The binder covers a surface of phosphate propanoyltransferase that has two parts: a helix near the N-terminus, lined with hydrophobic side chains, and a neighboring patch of strands and loops with more polar and charged groups. The starting design, a 79-residue minibinder, gathers its first three helices around the target helix, while helices 1 and 3 also reach the patch.

Target sequence: MQKPPITEQIVREVLLRLQTHTIPIAVSARHVHLSQQHLSILFGSGHELKKKRELSQPGQFAAAETVLLAGPRGCIERVRVLGPCRRETQVEISRTDALRLGVAPPVRESGDTKGSAAVTIIGPAGSLFIKEGCIVAQRHIHMSPQDAQTFQVQNGELVQVEVQGERPLLFQHVRVRVSPRYQLEMHIDTDEANAAGVAGTGRGILRRKGGGPAESRADYTDCSLDYAAAGGGK

Starting binder: SVKLSPRTLLISKFVGREIVEAGKDDEYSDKLIEGINNEKNPYKRAILKAVGEGMMEMWDDIGNYESLERFRRKYDKIQ

Computed backbone of the complex, before any changes:
């Protein structure tokens, strides 16, 4: 029996994934988003971030620049800066990173930094202490409005995502974020990736409570948001 | 030339990245180029090209510039 050509196998795999409505999973390593003012302090007046690589979400990039993070117990070098600049500086780290630094960041959605942890940021031209801005990012799925309709979910909804493979698991409390500017992609941190056996990219299947596929009866909604919403906000 | 939907393009690139992550890139690289050159179906050909782009993205990400440049040289010829 003759095996099909490699290219035929590749095309079949792509088409199969299109039919099963899998969710691409990307791993978000530790990084920072900087305000324009903080960029100037850390890298010098008039400095502009240099794009190293486009990210999957339109308009986002990994910058060539890195910073050092410092806390009471230690530091982490060469932390990636993401661009473009934002209104407020945000530091995203894993729980493992937090232990290394000696900080206690809450789990938050991006942009929800009020009351979050403090950390020191050091660049080649200066340093600064932020009183808040350090978080562990809540796992989430970016979706276009078309994606949200396909998966029968709404902006802000908490869903479950199954990851199959060598270390299979079911992620709960995955926040859906819907925008016309988004492309379908789930983001998890390095601790979550390690637990799920995801080395850089993965695939997830949307699940509902009770184990069925995410194609769903629109009349059934898990009420898990009732007690978690106070901390998220956005 | 056929334009893939954004979803098909993304999935195709992820397959390419996975080939590199799995260490199958040495086995698959030349076969992929050959397959793109020989594929008569424009949609399948576009998928294979997007897979190649995903492989190049992953080689760049991990710093394997030798593999990246060798593949890109062949890939750029097929356009």
């Amino acid at each position: 029996m003759q095996k099909p050509p490699i290219t035929e196998q590749i095309v079949r795999e792509v088409l199969l994934r299109l039919q099963t409505h899998t969710i691409p999973i990307a791993v978000s390593a530790r990084h920072v988003h900087l305000s324009q003012q903080h960029l100037s302090i850390l890298f010098g007046s008039g400095h502009e971030l240099k794009k190293k690589r486009e990210l999957s979400q339109p308009g986002q990039f990994a910058a060539a620049e890195t910073v050092l993070l410092a806390g009471p117990r230690g530091c982490i070098e060469r932390v990636r800066v993401l661009g473009p600049c934002r209104r407020e500086t945000q530091v995203e780290i894993s729980r493992t990173d937090a232990l290394r630094l000696g900080v206690a960041p809450p789990v938050r959605e991006s942009g929800d930094t009020k009351g979050s942890a403090a950390v020191t940021i050091i660049g080649p031209a200066g340093s600064l202490f932020i009183k808040e801005g350090c978080i562990v990012a809540q796992r989430h799925i970016h979706m276009s409005p078309q994606d949200a309709q396909t998966f029968q979910v709404q902006n802000g909804e908490l869903v479950q995502v199954e990851v199959q493979g060598e270390r299979p698991l079911l992620f709960q409390h995955v926040r859906v974020r819907v925008s016309p500017r988004y492309q379908l992609e789930m983001h998890i941190d390095t601790d979550e990736a390690n637990a799920a056996g995801v080395a850089g990219t993965g695939r997830g299947i949307l699940r509902r409570k009770g184990g069925g596929p995410a194609e769903s009866r629109a009349d059934y909604t898990d009420c898990s948001l009732d007690y978690a919403a106070a901390g998220g906000g956005k | 030339s056929v334009k893939l939907s954004p979803r098909t393009l993304l999935i195709s690139k992820f397959v390419g990245r996975e080939i590199v992550e799995a260490g199958k890139d040495d086995e698959y690289s030349d076969k992929l180029i050959e397959g793109i050159n020989n594929e008569k179906n424009p949609y399948k050909r576009a998928i294979l090209k997007a897979v190649g782009e995903g492989m190049m993205e992953m080689w760049d990400d991990i710093g394997n510039y030798e593999s990246l440049e060798r593949f890109r040289r062949k890939y750029d010829k097929i356009q």

Every structure and binding outcome here comes from computation, with nothing measured in the lab. Each mutant is made from, and compared with, the best design so far, called the template. Edits are always to the binder, and target residues are labeled as such.

## Mutant 1: L48F

L48, on helix 3, rests against target T7, I10 and V11. After L48F, predicted affinity is lower, and the binder cannot be placed reliably. A rigid aromatic ring may be too bulky for the space that leucine fills. The starting design remains the template.

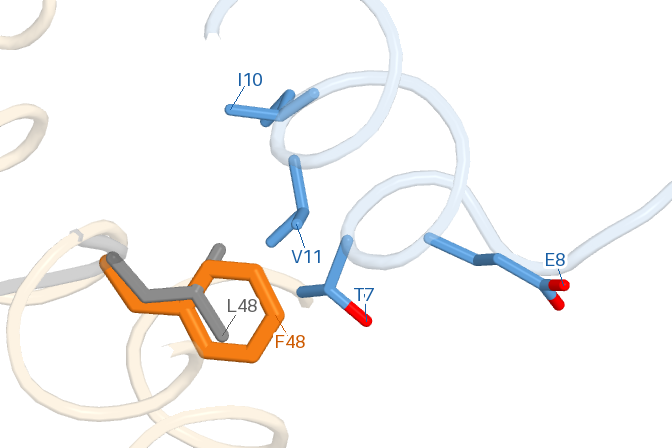
L48F laid onto the template's pose, with the old side chain in gray, the new one in orange, and target T7, E8, I10 and V11 in blue. Here and below, any dashes link polar atoms that lie close in one sampled model; the discussion ignores those that don't recur across predictions.

## Mutant 2: S12R/D61E

S12 on helix 1 only grazes target V14, while D61 on helix 3 forms a salt bridge with target R53. The takeaway for S12R/D61E is that predicted binding deteriorates. The mutant's placement is uncertain. Arginine could crowd the target helix, or the longer acid could misalign the salt bridge.

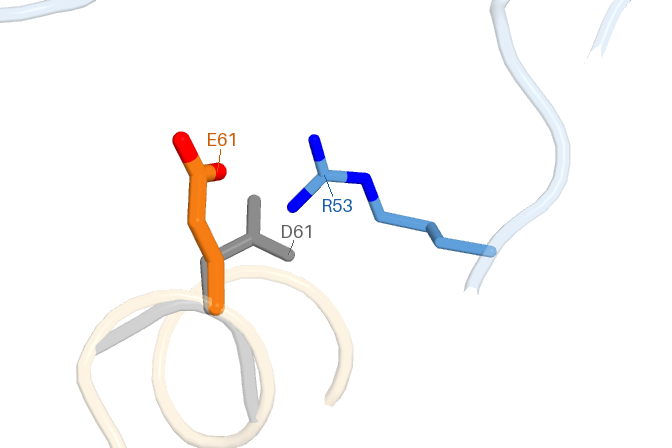
D61E laid onto the template's pose, beside target R53.

## Mutant 3: F14H

F14, on helix 1, lies against target P24. For F14H, the affinity prediction is a large improvement over the template.

Histidine keeps that contact, adds target I25 and T201, and hydrogen-bonds to target E185. Nearby, binder P6 now meets target Q183 and binder L10 meets target E185, although binder R17 comes close to the like-charged target R53. The site probably suits a ring that can both pack and hydrogen-bond, where phenylalanine offers only packing. F14H is carried forward.

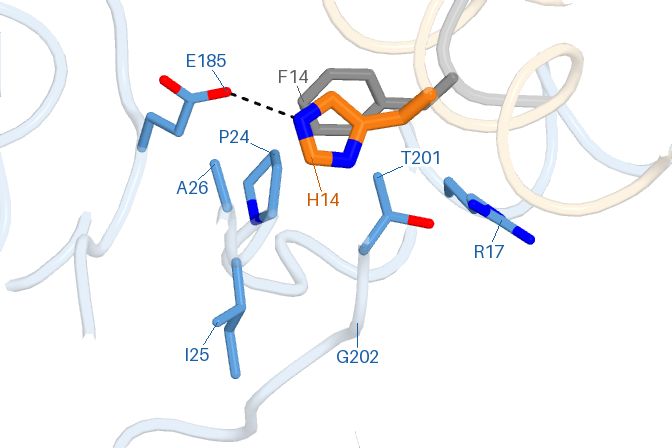
F14H among target residues including P24, I25, E185 and T201.

## Mutant 4: Y28L

Y28, on helix 2, touches target I6 and I10. Modelled binding is essentially unaffected by Y28L. Leucine reaches only target I6, and the contacts of binder I19 with target I10 and binder E27 with target I6 disappear. This edge of the interface seems to tolerate lighter packing. The template keeps Y28.

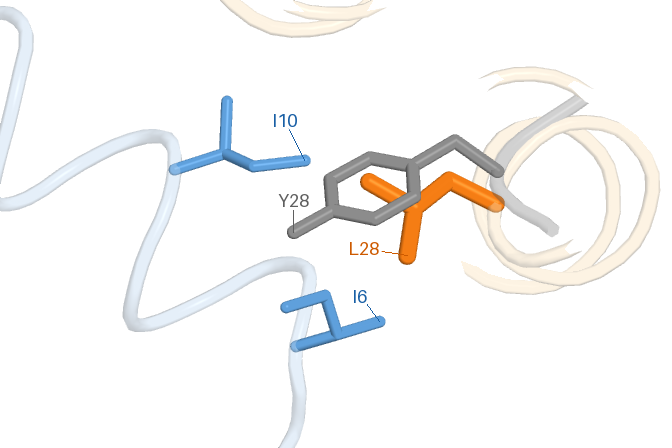
Y28L beside target I6 and I10.

## Mutant 5: I11L/R17A

On helix 1, I11 nestles among target V14, R17 and L18. The binder's own R17 touches target T201 and sits near target R53. After I11L/R17A, computed affinity is lower.

L11 loses target V14. A17 still touches target T201 and removes the like-charge pairing, but the salt bridge from binder D60 to target R53 is gone. Isoleucine's shape may fit the target helix better, though either edit could be responsible.

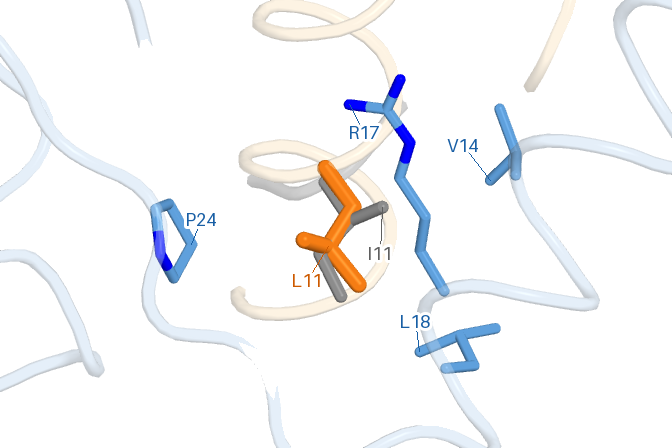
I11L with target V14, R17, L18 and P24.

## Mutant 6: E18W/E57D

E18 on helix 1 forms salt bridges with target R17 and R203, and E57 on helix 3 leans on target R53. The takeaway for E18W/E57D is that predicted binding deteriorates sharply.

W18 merely brushes target R17 and T201, and the shorter D57 hardly reaches target R53. Binder L10 picks up target L184, but that is probably little compensation for removing an acid paired with arginines.

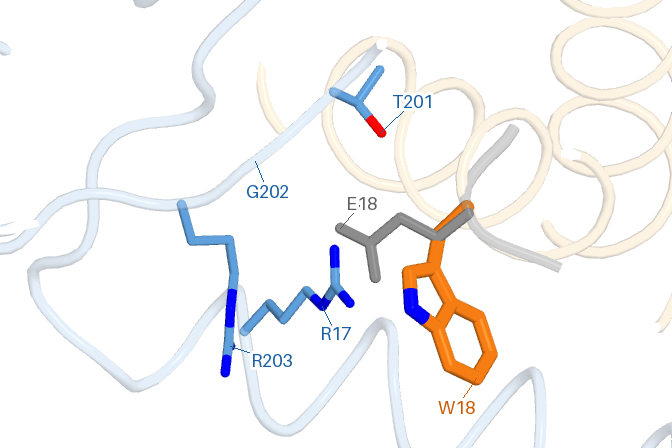
E18W with target R17, T201, G202 and R203.

## Mutant 7: L10R/H14E/Y43L/D61E

On helix 1, L10 and H14 both contact target P24 and E185. On helix 3, Y43 skims target L15 and L18, and D61 pairs with target R53. The affinity prediction for L10R/H14E/Y43L/D61E is a decline from the template.

The binder shifts. E14 makes only glancing contact with target R17 and R203, and the other new residues find no lasting partner. Replacing the packing side chains at 10 and 14 with charged ones may dislodge helix 1, but no edit is isolated here.

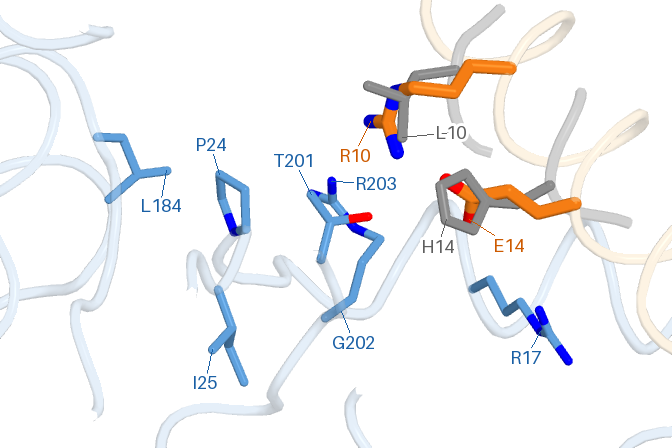
H14E and L10R with target residues including R17, P24, L184 and R203.

## Mutant 8: E18H/E21D

E18 pairs with target R17 and R203. A turn along helix 1, E21 lies against target A199, G200 and T201, hydrogen-bonding to the backbone there and to the threonine side chain. Modelled binding is greatly diminished by E18H/E21D.

No dependable pose emerges. Histidine lacks the negative charge the arginines attract, and aspartate may be too short to reach the backbone, so both edits are plausible causes.

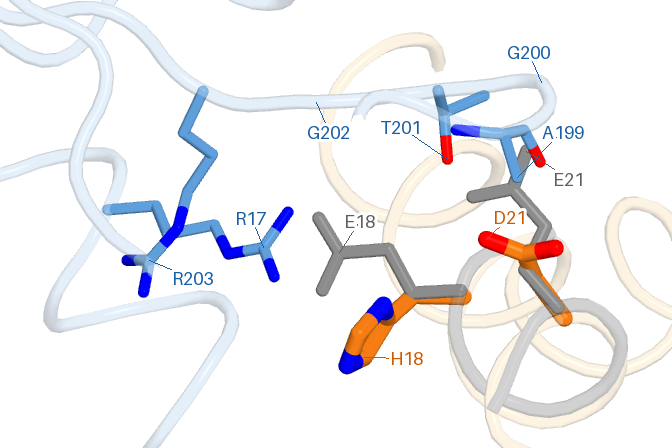
E21D and E18H with target residues including R17, G200, T201 and R203.

## Mutant 9: K44E/E57T

On helix 3, K44 touches target V11 and E57 touches target R53. After K44E/E57T, predicted affinity is lower. Both contacts survive, so packing does not explain the result. Charge might, since E57T removes an acid from beside an arginine.

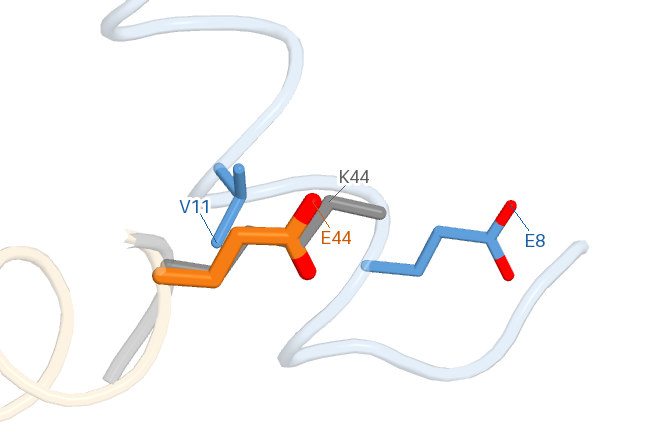
K44E beside target E8 and V11.

## Mutant 10: R7F/L48A

R7 on helix 1 lies along target L18 and hydrogen-bonds to its backbone, while L48 covers target T7, I10 and V11. The takeaway for R7F/L48A is that computed binding deteriorates badly.

The binder's position is left unresolved. Phenylalanine's side chain cannot make the hydrogen bond, and alanine probably leaves a hollow. Together with L48F, this hints that position 48 prefers a medium-sized side chain.

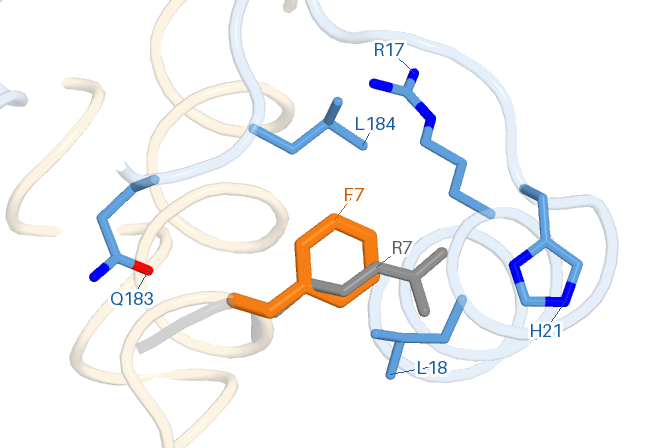
R7F laid onto the template's pose, near target R17, L18, H21, Q183 and L184.

## Mutant 11: H14N/N37K

H14 touches target P24, I25 and T201 and bonds to target E185, whereas N37 on helix 2 has no regular partner on the target. For H14N/N37K, the affinity prediction is a decline from the template.

The binder moves, neither new residue holds a contact, and binder P6 and L10 lose theirs. Asparagine can hydrogen-bond too, so the result suggests that histidine's ring also matters, although N37K is not ruled out.

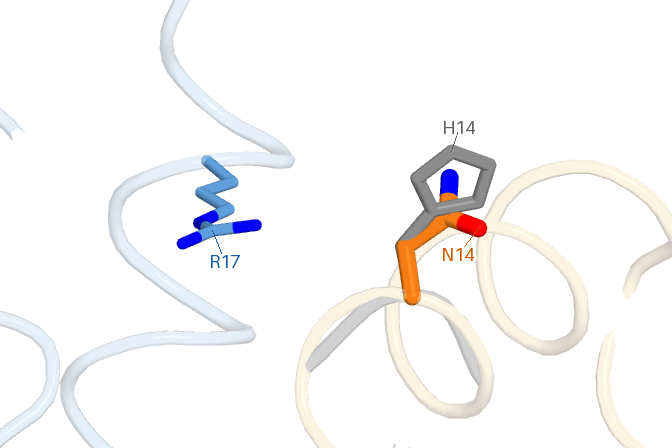
H14N near target R17, with the old binder laid onto the new pose.

## Mutant 12: Y28L/N37K/M58R/N64D

Y28 contacts target I6 and I10. N37, M58 on helix 3 and N64 in the following loop do not consistently touch the target. Predicted binding is enhanced by Y28L/N37K/M58R/N64D.

R58 hydrogen-bonds to the backbone of target A199, and binder L10 gains target S56. L28 retains only target I6, while K37 and D64 stay unengaged. Y28L alone was neutral, so the gain probably involves the other edits, perhaps through the new hydrogen bond. All four join the template.

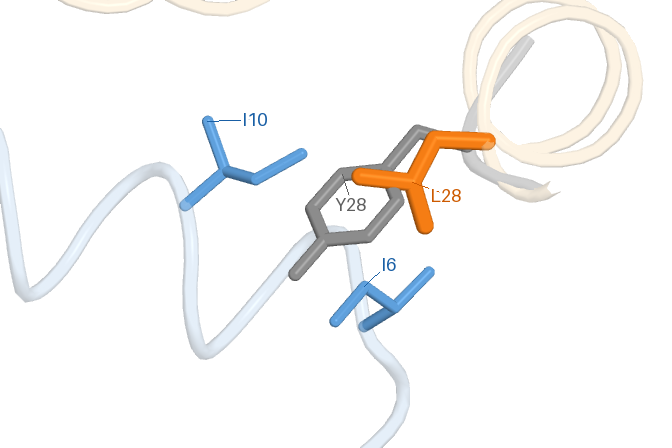
Y28L with target I6 and I10.

## Mutant 13: E57K

E57 rests against target R53, with which it also makes a backbone hydrogen bond. After E57K, modelled affinity is much lower.

Lysine loses hold of the target, and helix 1 loosens too: P6 leaves target Q183, and L10 leaves target S56 and E185. Repulsion between the new positive charge and target R53 is a likely cause.

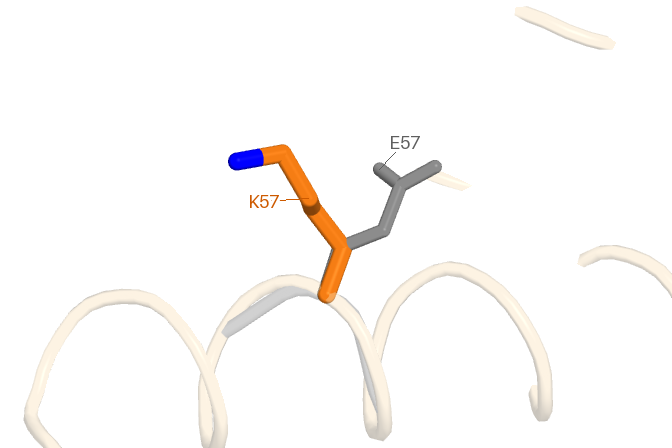
E57K with the old binder laid onto the new pose and no target residue close enough to draw.

## Mutant 14: E21R/Y43G/E57R/R58Q

E21 and R58 hydrogen-bond to the target backbone between A199 and T201, Y43 grazes target L15 and L18, and E57 engages target R53. The takeaway for E21R/Y43G/E57R/R58Q is that predicted binding deteriorates steeply.

R21 touches only target A199, bonding to its backbone. R57 scarcely reaches target R53 and E54, G43 and Q58 have no stable contacts, and binder E18 loses its bridge to target R203. The charge reversals are the likeliest culprits, consistent with E57K.

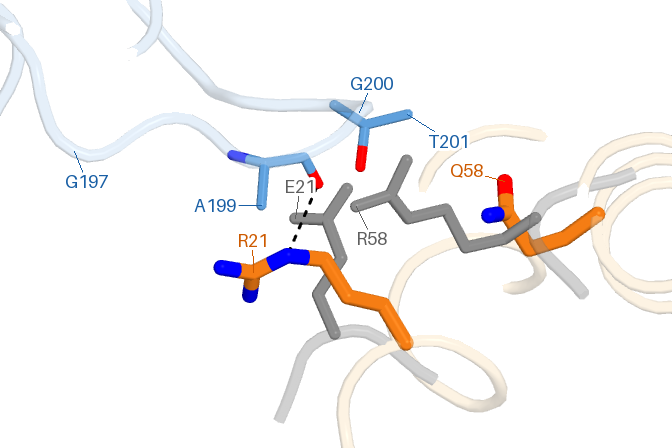
E21R and R58Q with target G197, A199, G200 and T201.

## Mutant 15: E21L/I47L

E21 bonds to the backbone of target G200 and T201, and I47 on helix 3 sits against target V11 and V14. The affinity prediction for E21L/I47L is a large decline from the template.

L47 keeps both valines, but L21 touches only target A199. The lost hydrogen bonds probably outweigh the gains elsewhere, where binder I11 meets target P24 and binder R17 pairs with target E185.

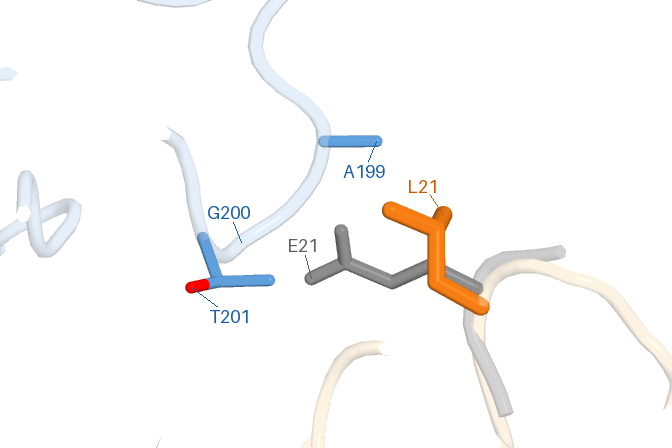
E21L beside target A199, G200 and T201.

## Mutant 16: I47Y

Here I47, with its contacts to target V11 and V14, is changed alone. Computed binding is greatly diminished by I47Y. Tyrosine keeps target V11 but trades target V14 for L15, suggesting that the long ring cannot settle where the compact isoleucine does.

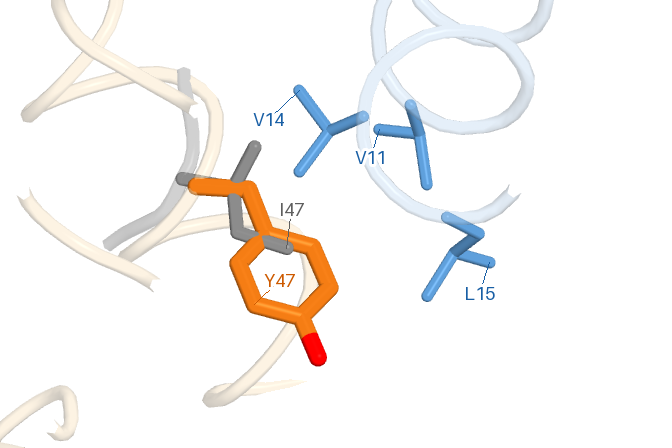
I47Y with target V11, V14 and L15.

## Mutant 17: E53I/S67K

Neither E53 on helix 3 nor S67 on helix 4 has a persistent target contact. After E53I/S67K, predicted affinity is higher.

The contacts do not explain this. The new residues also stay clear, while binder R17 loses target T201 and binder R58 loses its bond to target A199, which therefore looks dispensable. An indirect effect on the binder's fold or charge is possible. Both edits are carried forward.

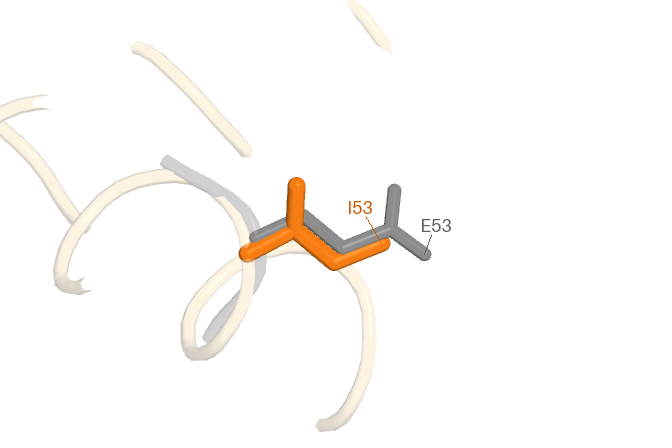
E53I, with no target residue near enough to draw.

## Mutant 18: L10F

L10 fits against target P24, S56 and E185. The takeaway for L10F is that modelled binding deteriorates sharply.

Phenylalanine touches the same residues, but binder H14 loses its hydrogen bond to target E185. Binder P6 also leaves target Q183, and binder E18 leaves target T201, which binder R17 regains. The larger ring probably nudges its neighbors out of position, and the template keeps leucine.

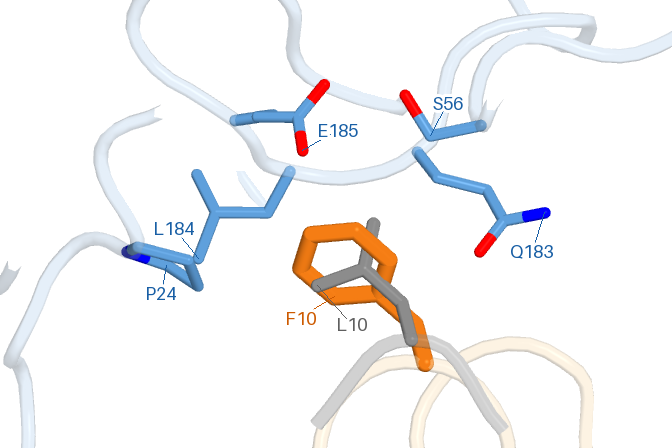
L10F among target P24, S56, Q183, L184 and E185.

## What this target wants

The best design is mutant 17, which carries F14H/Y28L/N37K/E53I/M58R/N64D/S67K. It is predicted to bind far better than the start, with a confidently modelled interface.

Final binder: SVKLSPRTLLISKHVGREIVEAGKDDELSDKLIEGIKNEKNPYKRAILKAVGIGMMERWDDIGDYEKLERFRRKYDKIQ

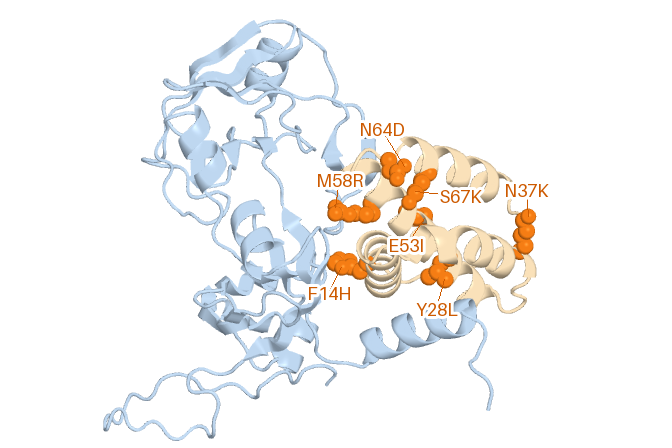
The final complex, with the target in pale blue, the binder in pale orange, and side chains that differ from the start as orange spheres.

Against the target helix, the predictions favor branched aliphatic side chains: binder I11, V15, I47, L48 and V51. Position 28, at the edge, accepts either tyrosine or leucine. Near target P24 and E185, they favor leucine at 10 and histidine at 14, whose combination of packing and hydrogen bonding comes with the clearest gain from a single edit.

The rest of the interface appears to rely on acids. Binder E18 pairs with target R17 and R203, binder E21 reaches the backbone of target G200 and T201, and binder E57, D60 and D61 face target K52 and R53. The evidence is most direct for E57, since the other acids tested were changed only in combinations.

The predictions argue against aromatic rings at 10, 47 and 48, against a positive charge at 57, and against giving up the glutamates at 18 and 21. Positions without direct target contacts are worth varying, even though their predicted benefits are harder to explain.